The target is the uncharacterized lipoprotein YsaB of Escherichia coli O157:H7.

Target sequence: CSTPSPVQKAQRVKVDPLRSLNMEALCKDQAAKRYNTGEQKIDVTAFEQFQGSYEMRGYTFRKEQFVCSFDADGHFLHLSMR

Starting nanobody, numbered sequentially along its chain: QLQLVESGGGLVQAGGSLRLSCTASGFEDAAGWFRQGPGKEREFVASILRNSTTGYYADSVKGRFTISRDNAKNTLYLQMNSLKSEDTAVYYCATGKLTLSLYVGTDSFDYWGKGTRVTVSS

Backbone model:
């Protein structure tokens, strides 16, 4: 249960651009390892913000879809294969 | 040692457009543009990962600037549209390896160009 947050502007919490770059790098690294391929064969195509989380969606060169999830602070949580 | 060479800077009127290029012997995990105005600290402009089409931008340039790269030519581009006098600065190209940390700062970019000057007149 969260303590009272000073932030009530819920919907559009912007992620720092350099942190967003790092999140993409982490996601591609994880996908490359999971699919046993190079990062150059991984394409991140979408970045979505939710309450308390972020998701990055992408594909391998074989059209294998994945989703990387991050917490509100930008910590990598897991990669889900589709 | 990697060398980065910027080009495309110059004088342009407000509202105009300019495209910067950065050629390198190679780019690492990340490549980006930073700028430093007179008497100011260097600030982030835009960045992009190797093999990505998604760029990340400072709020001050979002919607006006577009970063891209051509991996076949080892070239990084910054398309600058709707230029304002506030965009006057020396623009630096940079590249570096990212760690698995939560943030990236200028410390994460190991290689920098000498800069190209952009002056936007009103």
């Amino acid at each position: 249960c969260s303590t009272p947050s000073p932030v009530q502007k819920a919907q559009r919490v912007k992620v720092d651009p350099l942190r967003s770059l790092n999140m993409e790098a982490l996601c591609k690294d994880q996908a490359a390892k999971r699919y046993n391929t190079g990062e150059q064969k991984i394409d991140v195509t979408a970045f979505e913000q939710f309450q308390g989380s972020y998701e990055m969606r992408g594909y391998t060169f074989r059209k294998e879809q994945f989703v990387c999830s991050f917490d509100a602070d930008g910590h990598f949580l897991h990669l889900s294969m589709r | 040692q990697l060398q980065l060479v910027e080009s495309g800077g110059g004088l342009v009127q407000a509202g105009g457009s300019l495209r910067l290029s950065c050629t390198a012997s190679g780019f690492e995990d990340a490549a980006g543009w930073f700028r430093q105005g007179p008497g100011k600290e260097r600030e982030f402009v835009a960045s992009i990962l190797r093999n990505s089409t998604t760029g990340y931008y400072a709020d001050s340039v979002k919607g006006r600037f577009t970063i891209s790269r051509d991996n076949a030519k080892n070239t990084l581009y910054l398309q600058m549209n709707s230029l304002k006098s506030e965009d006057t600065a020396v623009y630096y190209c940079a590249t570096g390896k990212l760690t698995l940390s939560l943030y990236v700062g200028t410390d994460s970019f190991d290689y920098w160009g000498k800069g190209t000057r952009v002056t936007v007149s009103s």

All structures and binding effects here are computed predictions, not measurements.

## Variant 1

Q: With leucine in place of Thr99, tyrosine in place of both Leu100 and Val104, and histidine in place of Leu102 in the binder, is the complex more or less stable?

A: Less stable, by prediction. In the binder's CDR3 loop, Leu100 originally rests on target Leu26, Leu102 on target His75, and Val104 on target Leu18 and Asn22. The variant has no reliable pose, perhaps because bulkier, more polar rings fit these places poorly. The starting design remains the current lead.

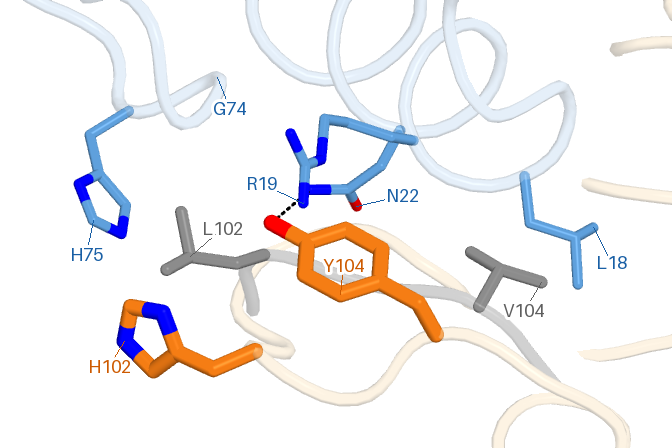
Tyrosine in place of Val104 and histidine in place of Leu102, with old side chains gray, new ones orange, and target residues including Leu18, Asn22 and His75 blue. In every panel, a dashed line is a polar contact in that particular model; the text follows the consensus of the predictions, so the two can differ.

## Variant 2

Q: Does the binder attach better with leucine in place of Ser47, tyrosine in place of Asn51 and glutamine in place of Tyr103?

A: No, it is predicted to attach far less well. Binder Ser47 lies against target Leu21, while Asn51, in CDR2, touches target Gln40 and hydrogen-bonds through its backbone to target Lys28. Enlarging both may crowd the interface, but no dependable pose emerges to show it.

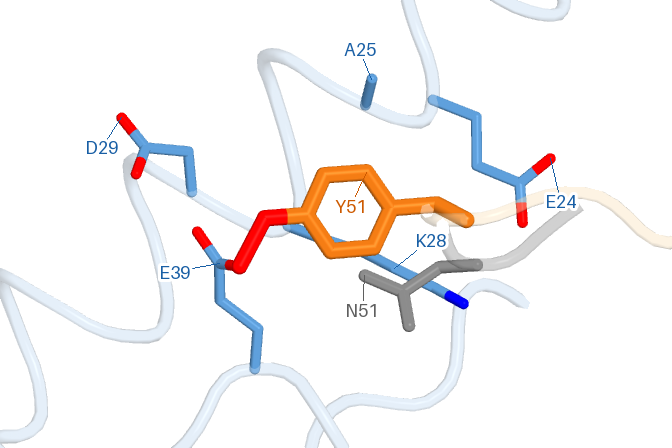
Tyrosine in place of Asn51 near target Glu24, Lys28 and Glu39, with the old binder overlaid on the new pose.

## Variant 3

Q: Should I worry about glycine in place of Asn51, alanine in place of Gly96, isoleucine in place of Leu98 and serine in place of Gly105?

A: No, predicted binding is about unchanged. Binder position 51 loses its hydrogen bond to target Lys28, and position 98 moves from target Leu21 to Ala25. A new hydrogen bond from binder Tyr103 to target Asp16 may help offset the loss. The mutations are not kept.

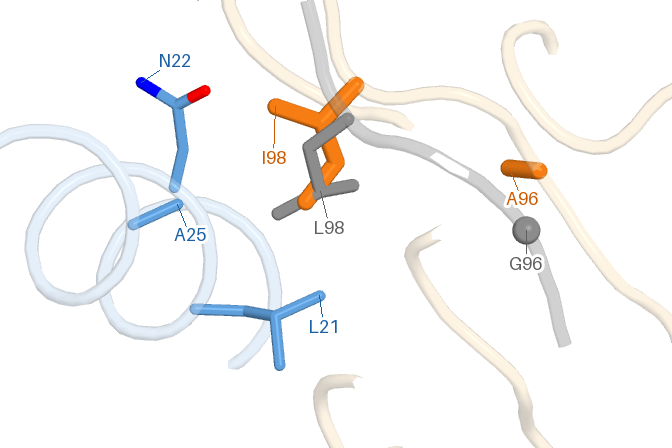
Isoleucine in place of Leu98 and alanine in place of Gly96, with target Leu21, Asn22 and Ala25.

## Variant 4

Q: Do serine in place of Asn51, methionine in place of Thr54, valine in place of Leu98 and asparagine in place of Leu102 strengthen or weaken binding?

A: They are predicted to strengthen it, and this becomes the current lead. Where binder Thr54 only grazes the target, Met54 lies along its strand at Val44, Thr45 and Ala46, a patch that plausibly suits a long, flexible, nonpolar side chain. Binder Ser51 keeps the backbone bond to target Lys28, Val98 moves from target Leu21 to Asn22, and Asn102 trades contact with target His75 for a backbone hydrogen bond to Asn22. No single mutation can be given the credit.

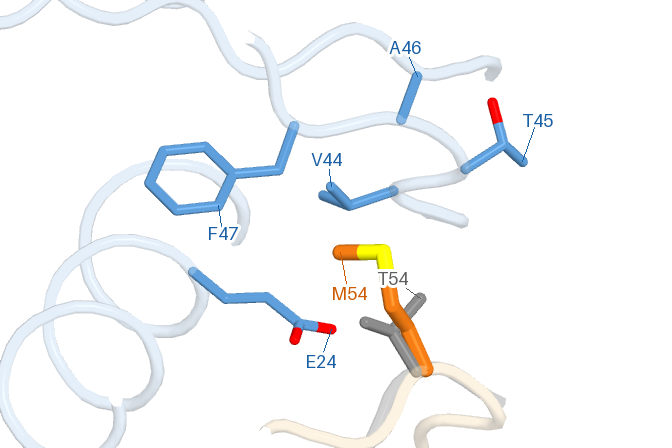
Methionine in place of Thr54, with target Val44, Thr45 and Ala46.

## Variant 5

Q: Would arginine in place of Tyr56 and isoleucine in place of Val104 make the complex more or less stable?

A: Far less stable in the model, with no trustworthy pose. Binder Tyr56 nestles among target Pro17, Ser20, Leu21, Glu24 and Met56 and hydrogen-bonds to Glu24, whereas binder Val104 leans only on target Asn22. Arginine could pair with a glutamate, but probably cannot replace the ring's packing.

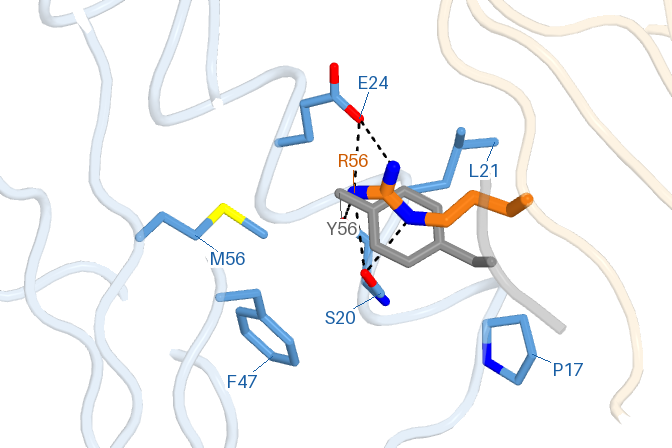
Arginine in place of Tyr56, with target Pro17, Leu21 and Glu24.

## Variant 6

Q: Is attachment better with tyrosine in place of both Met54 and Asn102, and arginine in place of Leu100?

A: No, it is predicted to be slightly poorer. Binder Tyr54 hardly reaches the strand that methionine covers. Arg100 makes no lasting contact where leucine meets target Ala25, Leu26 and Asp29, despite that aspartate's opposite charge. Binder Tyr102 touches target His75 but gives up the backbone bond to Asn22.

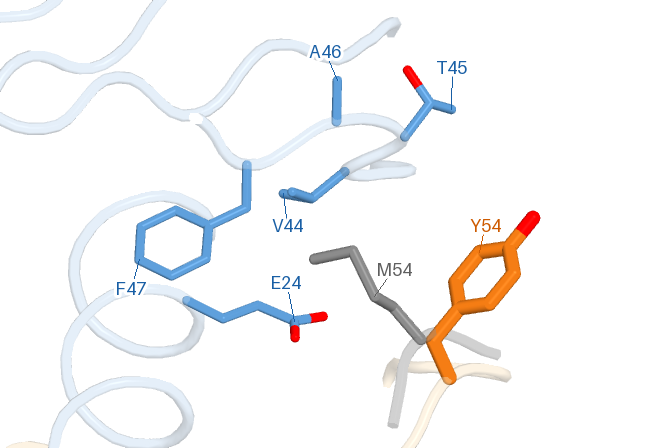
Tyrosine in place of Met54, with target Val44, Thr45 and Ala46.

## Variant 7

Q: Are phenylalanine in place of Leu49 and alanine in place of Thr106 cause for concern?

A: Yes, binding is predicted to worsen. Binder Phe49 keeps leucine's contacts with target Leu21, Glu24 and Ala25 and adds Lys28, while position 106 stays marginal. However, binder Ser51 loses its bond to target Lys28, and Met54 and Tyr56 each lose some packing. The larger ring may displace its neighbours.

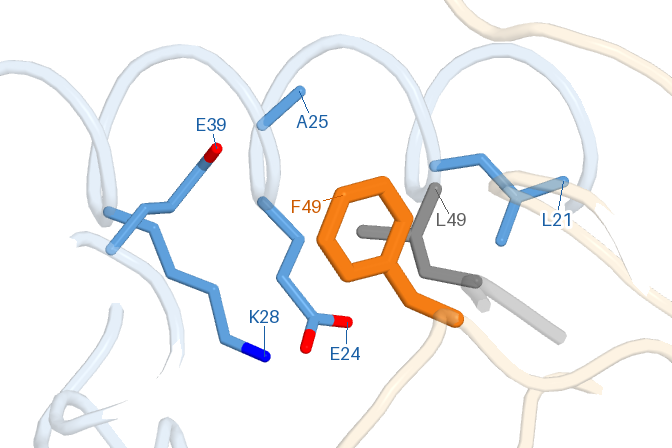
Phenylalanine in place of Leu49, with target Leu21, Glu24, Ala25 and Lys28.

## Variant 8

Q: Is binding strengthened or weakened by valine in place of Met54 and tryptophan in place of Gly105?

A: Weakened, the model predicts. Binder Trp105 reaches target Arg19, Asn22 and Met23, which glycine does not, but the shorter Val54 lets go of the target strand. The binder also shifts, and its Ser52 loses a hydrogen bond to target Glu24. The new surface apparently fails to repay these losses.

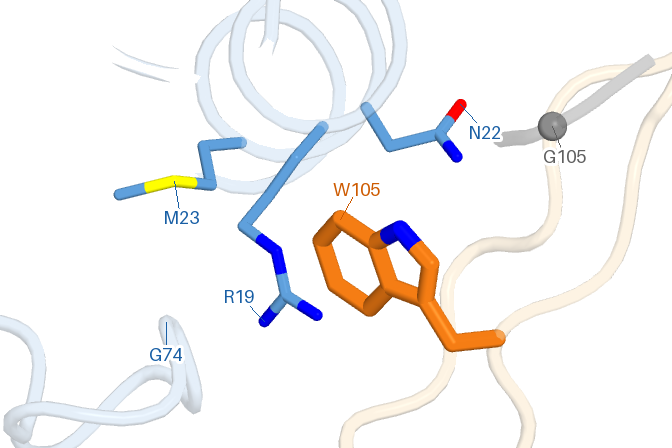
Tryptophan in place of Gly105 near target Arg19, Asn22 and Met23, with the old binder overlaid on the new pose.

## Variant 9

Q: With leucine in place of both Tyr56 and Val98, is the complex more or less stable?

A: It is predicted to be far less stable, and the binder cannot be placed reliably. Binder Val98 contacts target Asn22, but the starting design tolerates leucine there, so suspicion falls on position 56. Leucine lacks both tyrosine's broad ring and a hydroxyl to offer target Glu24.

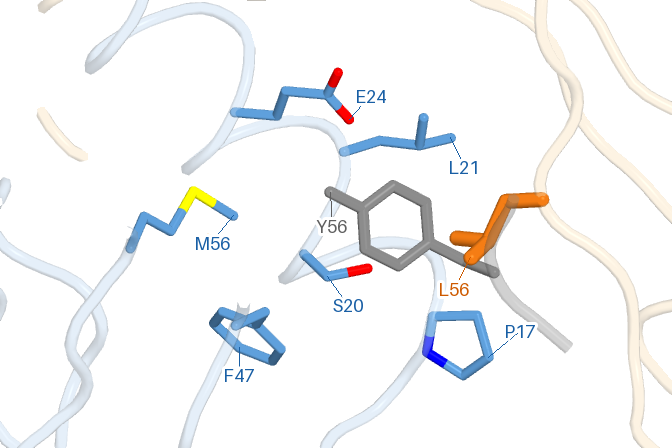
Leucine in place of Tyr56, with target Pro17, Leu21 and Glu24.

## Variant 10

Q: Does the binder hold on better with glycine in place of Asn102 and isoleucine in place of Val104?

A: No, the prediction is about as before, and the current lead stands. The backbone bond to target Asn22 passes from binder position 102 to Thr99, and Ile104 adds target Leu18 to valine's contact with Asn22. Tolerance of Ile104 here suggests that losing binder Tyr56 is the main problem in variant 5.

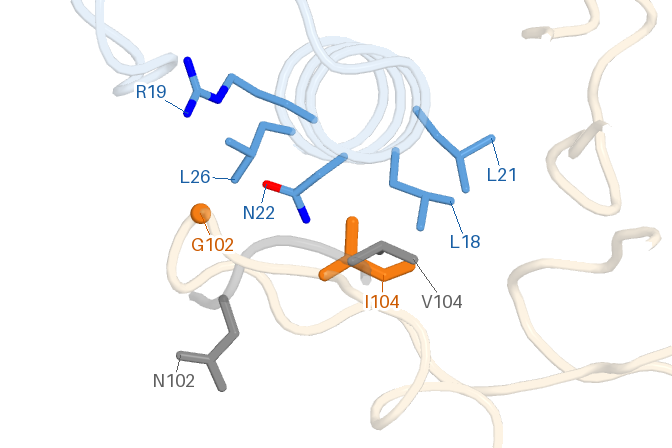
Isoleucine in place of Val104 and glycine in place of Asn102, with target Leu18, Asn22 and Leu26.

## Variant 11

Q: Should I worry about tryptophan in place of Ser47, glycine in place of Ile48, aspartate in place of Ser51 and histidine in place of Tyr103?

A: Yes, weaker binding is expected. Binder Trp47 adds contacts with target Pro17 and Ser20, and His103 swaps packing on target Arg19 for a backbone bond. But the pose moves, binder Asp51 lacks the bond to target Lys28, and binder Tyr56 leaves target Pro17. Tryptophan may be competing for the space that Tyr56 uses.

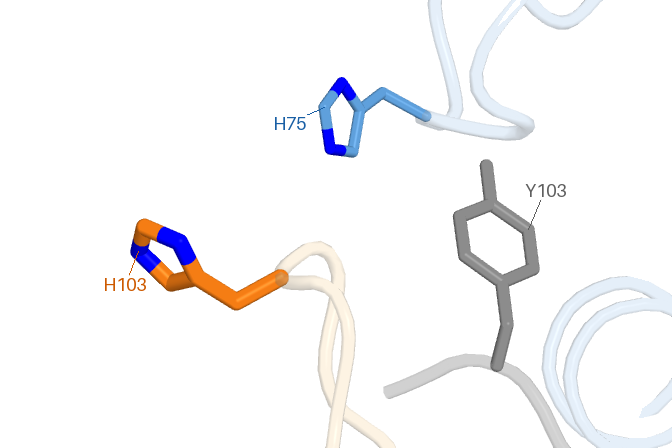
Histidine in place of Tyr103 near target His75, with the old binder overlaid on the new pose.

## Variant 12

Q: Do threonine in place of Gly105 and glutamate in place of Thr106 strengthen or weaken binding?

A: They are predicted to strengthen it slightly, making this the current lead. Both CDR3 positions only skim target Leu18, before and after. Nearby, binder Thr99 gains a backbone bond to target Asn22 as binder Val98 eases away from it. The contacts do not clearly explain the gain, though replacing glycine may steady the loop.

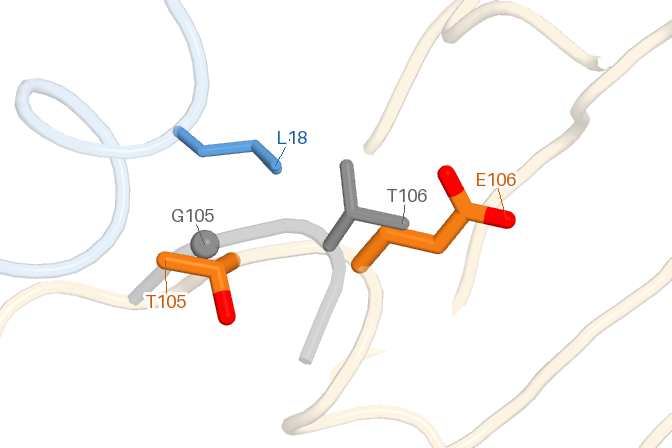
Threonine in place of Gly105 and glutamate in place of Thr106, with target Leu18.

## Variant 13

Q: Is the complex more or less stable with phenylalanine in place of Ile48, threonine in place of Met54, lysine in place of Leu100 and tryptophan in place of Tyr103?

A: About equally stable, as computed, so the current lead stays. Binder Lys100 gives up leucine's packing and sits near the like-charged target Lys33. In possible compensation, binder Trp103 spreads over target Arg19, Asn22, Gly74 and His75, though without tyrosine's bond to Asp73. Binder Thr54 trades contact with target Ala46 for a hydrogen bond to the Val44 backbone.

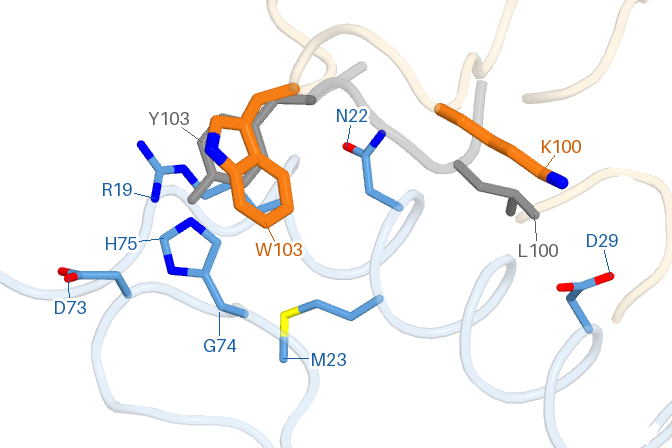
Tryptophan in place of Tyr103 and lysine in place of Leu100, with target Arg19, Asp29 and His75.

## Variant 14

Q: Is attachment better with isoleucine in place of Leu49, histidine in place of Val98 and phenylalanine in place of Thr105?

A: No, it is predicted to be far poorer. Binder Leu49 fits against the target helix at Leu21, Glu24 and Ala25, while binder Val98 and Thr105 make only glancing contact. Isoleucine's different branching or the new rings could disturb that fit, but without a credible pose the cause stays open.

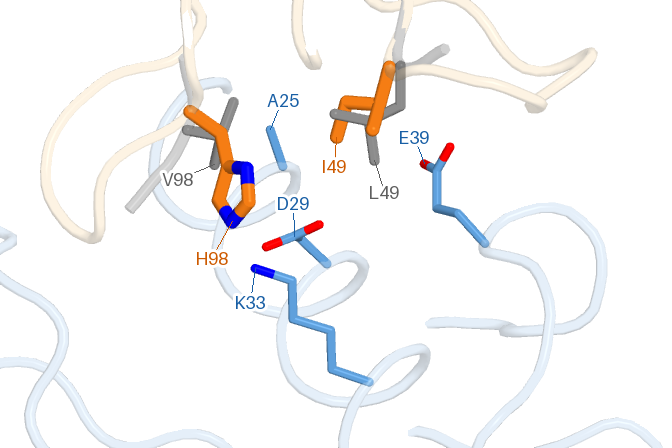
Isoleucine in place of Leu49 and histidine in place of Val98 near target Ala25, Asp29 and Lys33, with the old binder overlaid on the new pose.

## Variant 15

Q: Are leucine in place of both Glu28 and Val104, isoleucine in place of Met54 and tyrosine in place of Thr99 cause for concern?

A: Yes, predicted binding worsens. Binder Ile54 covers target Val44 through Ala46, Leu104 reaches target Leu21, and Leu28 stays off the interface. However, binder positions 99 and 102 both lose their backbone bonds to target Asn22, which may outweigh the added packing.

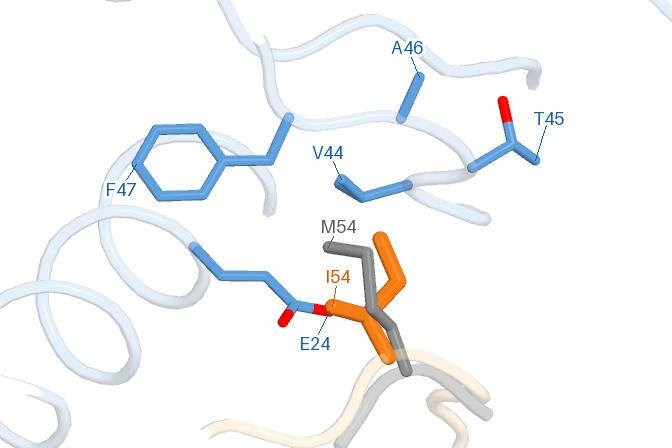
Isoleucine in place of Met54, with target Val44, Thr45 and Ala46.

## Variant 16

Q: Do serine in place of Thr53, threonine in place of Met54, tyrosine in place of Leu100 and isoleucine in place of Val104 strengthen or weaken binding?

A: They are predicted to weaken it. Binder Tyr100 gains a hydrogen bond to target Asp29 but leaves Ala25, and binder Thr54 merely brushes the strand. Binder Thr99 and Asn102 again lose their bonds to target Asn22, suggesting that this anchor matters.

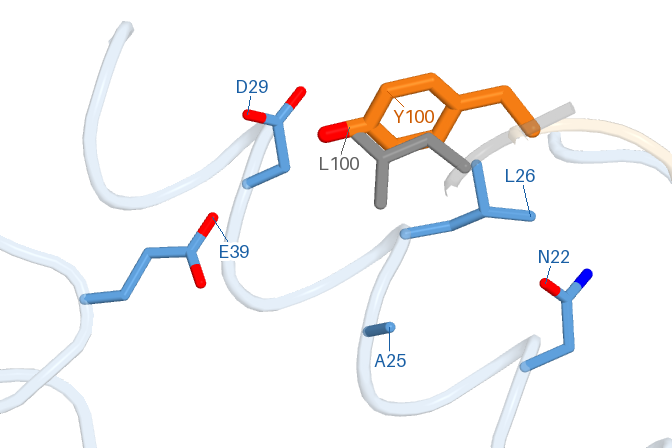
Tyrosine in place of Leu100, with target Ala25, Leu26 and Asp29.

## Variant 17

Q: Would tyrosine in place of Thr99, leucine in place of Val104 and lysine in place of Asp110 make the complex more or less stable?

A: Slightly more stable, by prediction, and this becomes the current lead. Binder Leu104 keeps target Leu18 and exchanges Asn22 for Leu21, a plausible hydrophobic match. Binder Tyr99 loses its backbone bond to target Asn22, but binder Asn102 keeps its own, unlike in variant 15. That variant also differs at positions 28 and 54, so Lys110, which makes no lasting target contact, cannot be singled out.

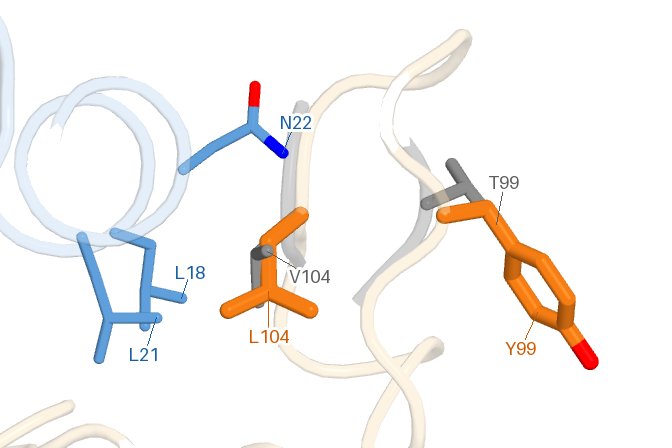
Leucine in place of Val104 and tyrosine in place of Thr99, with target Leu18, Leu21 and Asn22.

## What YsaB wants from a binder

The best design is variant 17, which also carries the mutations of variants 4 and 12. It is predicted to bind far better than the start, with moderate confidence in its modelled interface.

Final sequence: QLQLVESGGGLVQAGGSLRLSCTASGFEDAAGWFRQGPGKEREFVASILRSSTMGYYADSVKGRFTISRDNAKNTLYLQMNSLKSEDTAVYYCATGKVYLSNYLTEDSFKYWGKGTRVTVSS

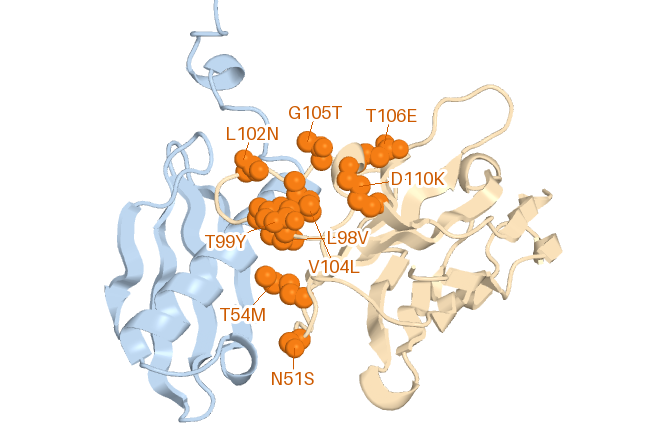
The final complex, with the target pale blue, the binder pale orange, and side chains that differ from the start as orange spheres.

The predictions favor hydrophobic cover of the target's helical stretch from Pro17 to Asp29. Binder Tyr56 appears central, combining ring packing with a hydrogen bond to target Glu24. Binder Phe44 and Phe109 meet target Leu18, and leucines at binder positions 49, 100 and 104 cover target Leu21, Ala25 and Leu26.

Around this core, the predictions favor the binder's small Ser51 and Ser52 bonding to target Lys28 and Glu24, a flexible Met54 reaching the target strand, an aromatic residue at 103 against target Arg19, and a CDR3 backbone bond to target Asn22.

They argue against replacing binder Tyr56 or Leu49, enlarging Ser47, or adding contacts at the expense of those hydrogen bonds. Because every variant combines mutations, each of these preferences remains an inference.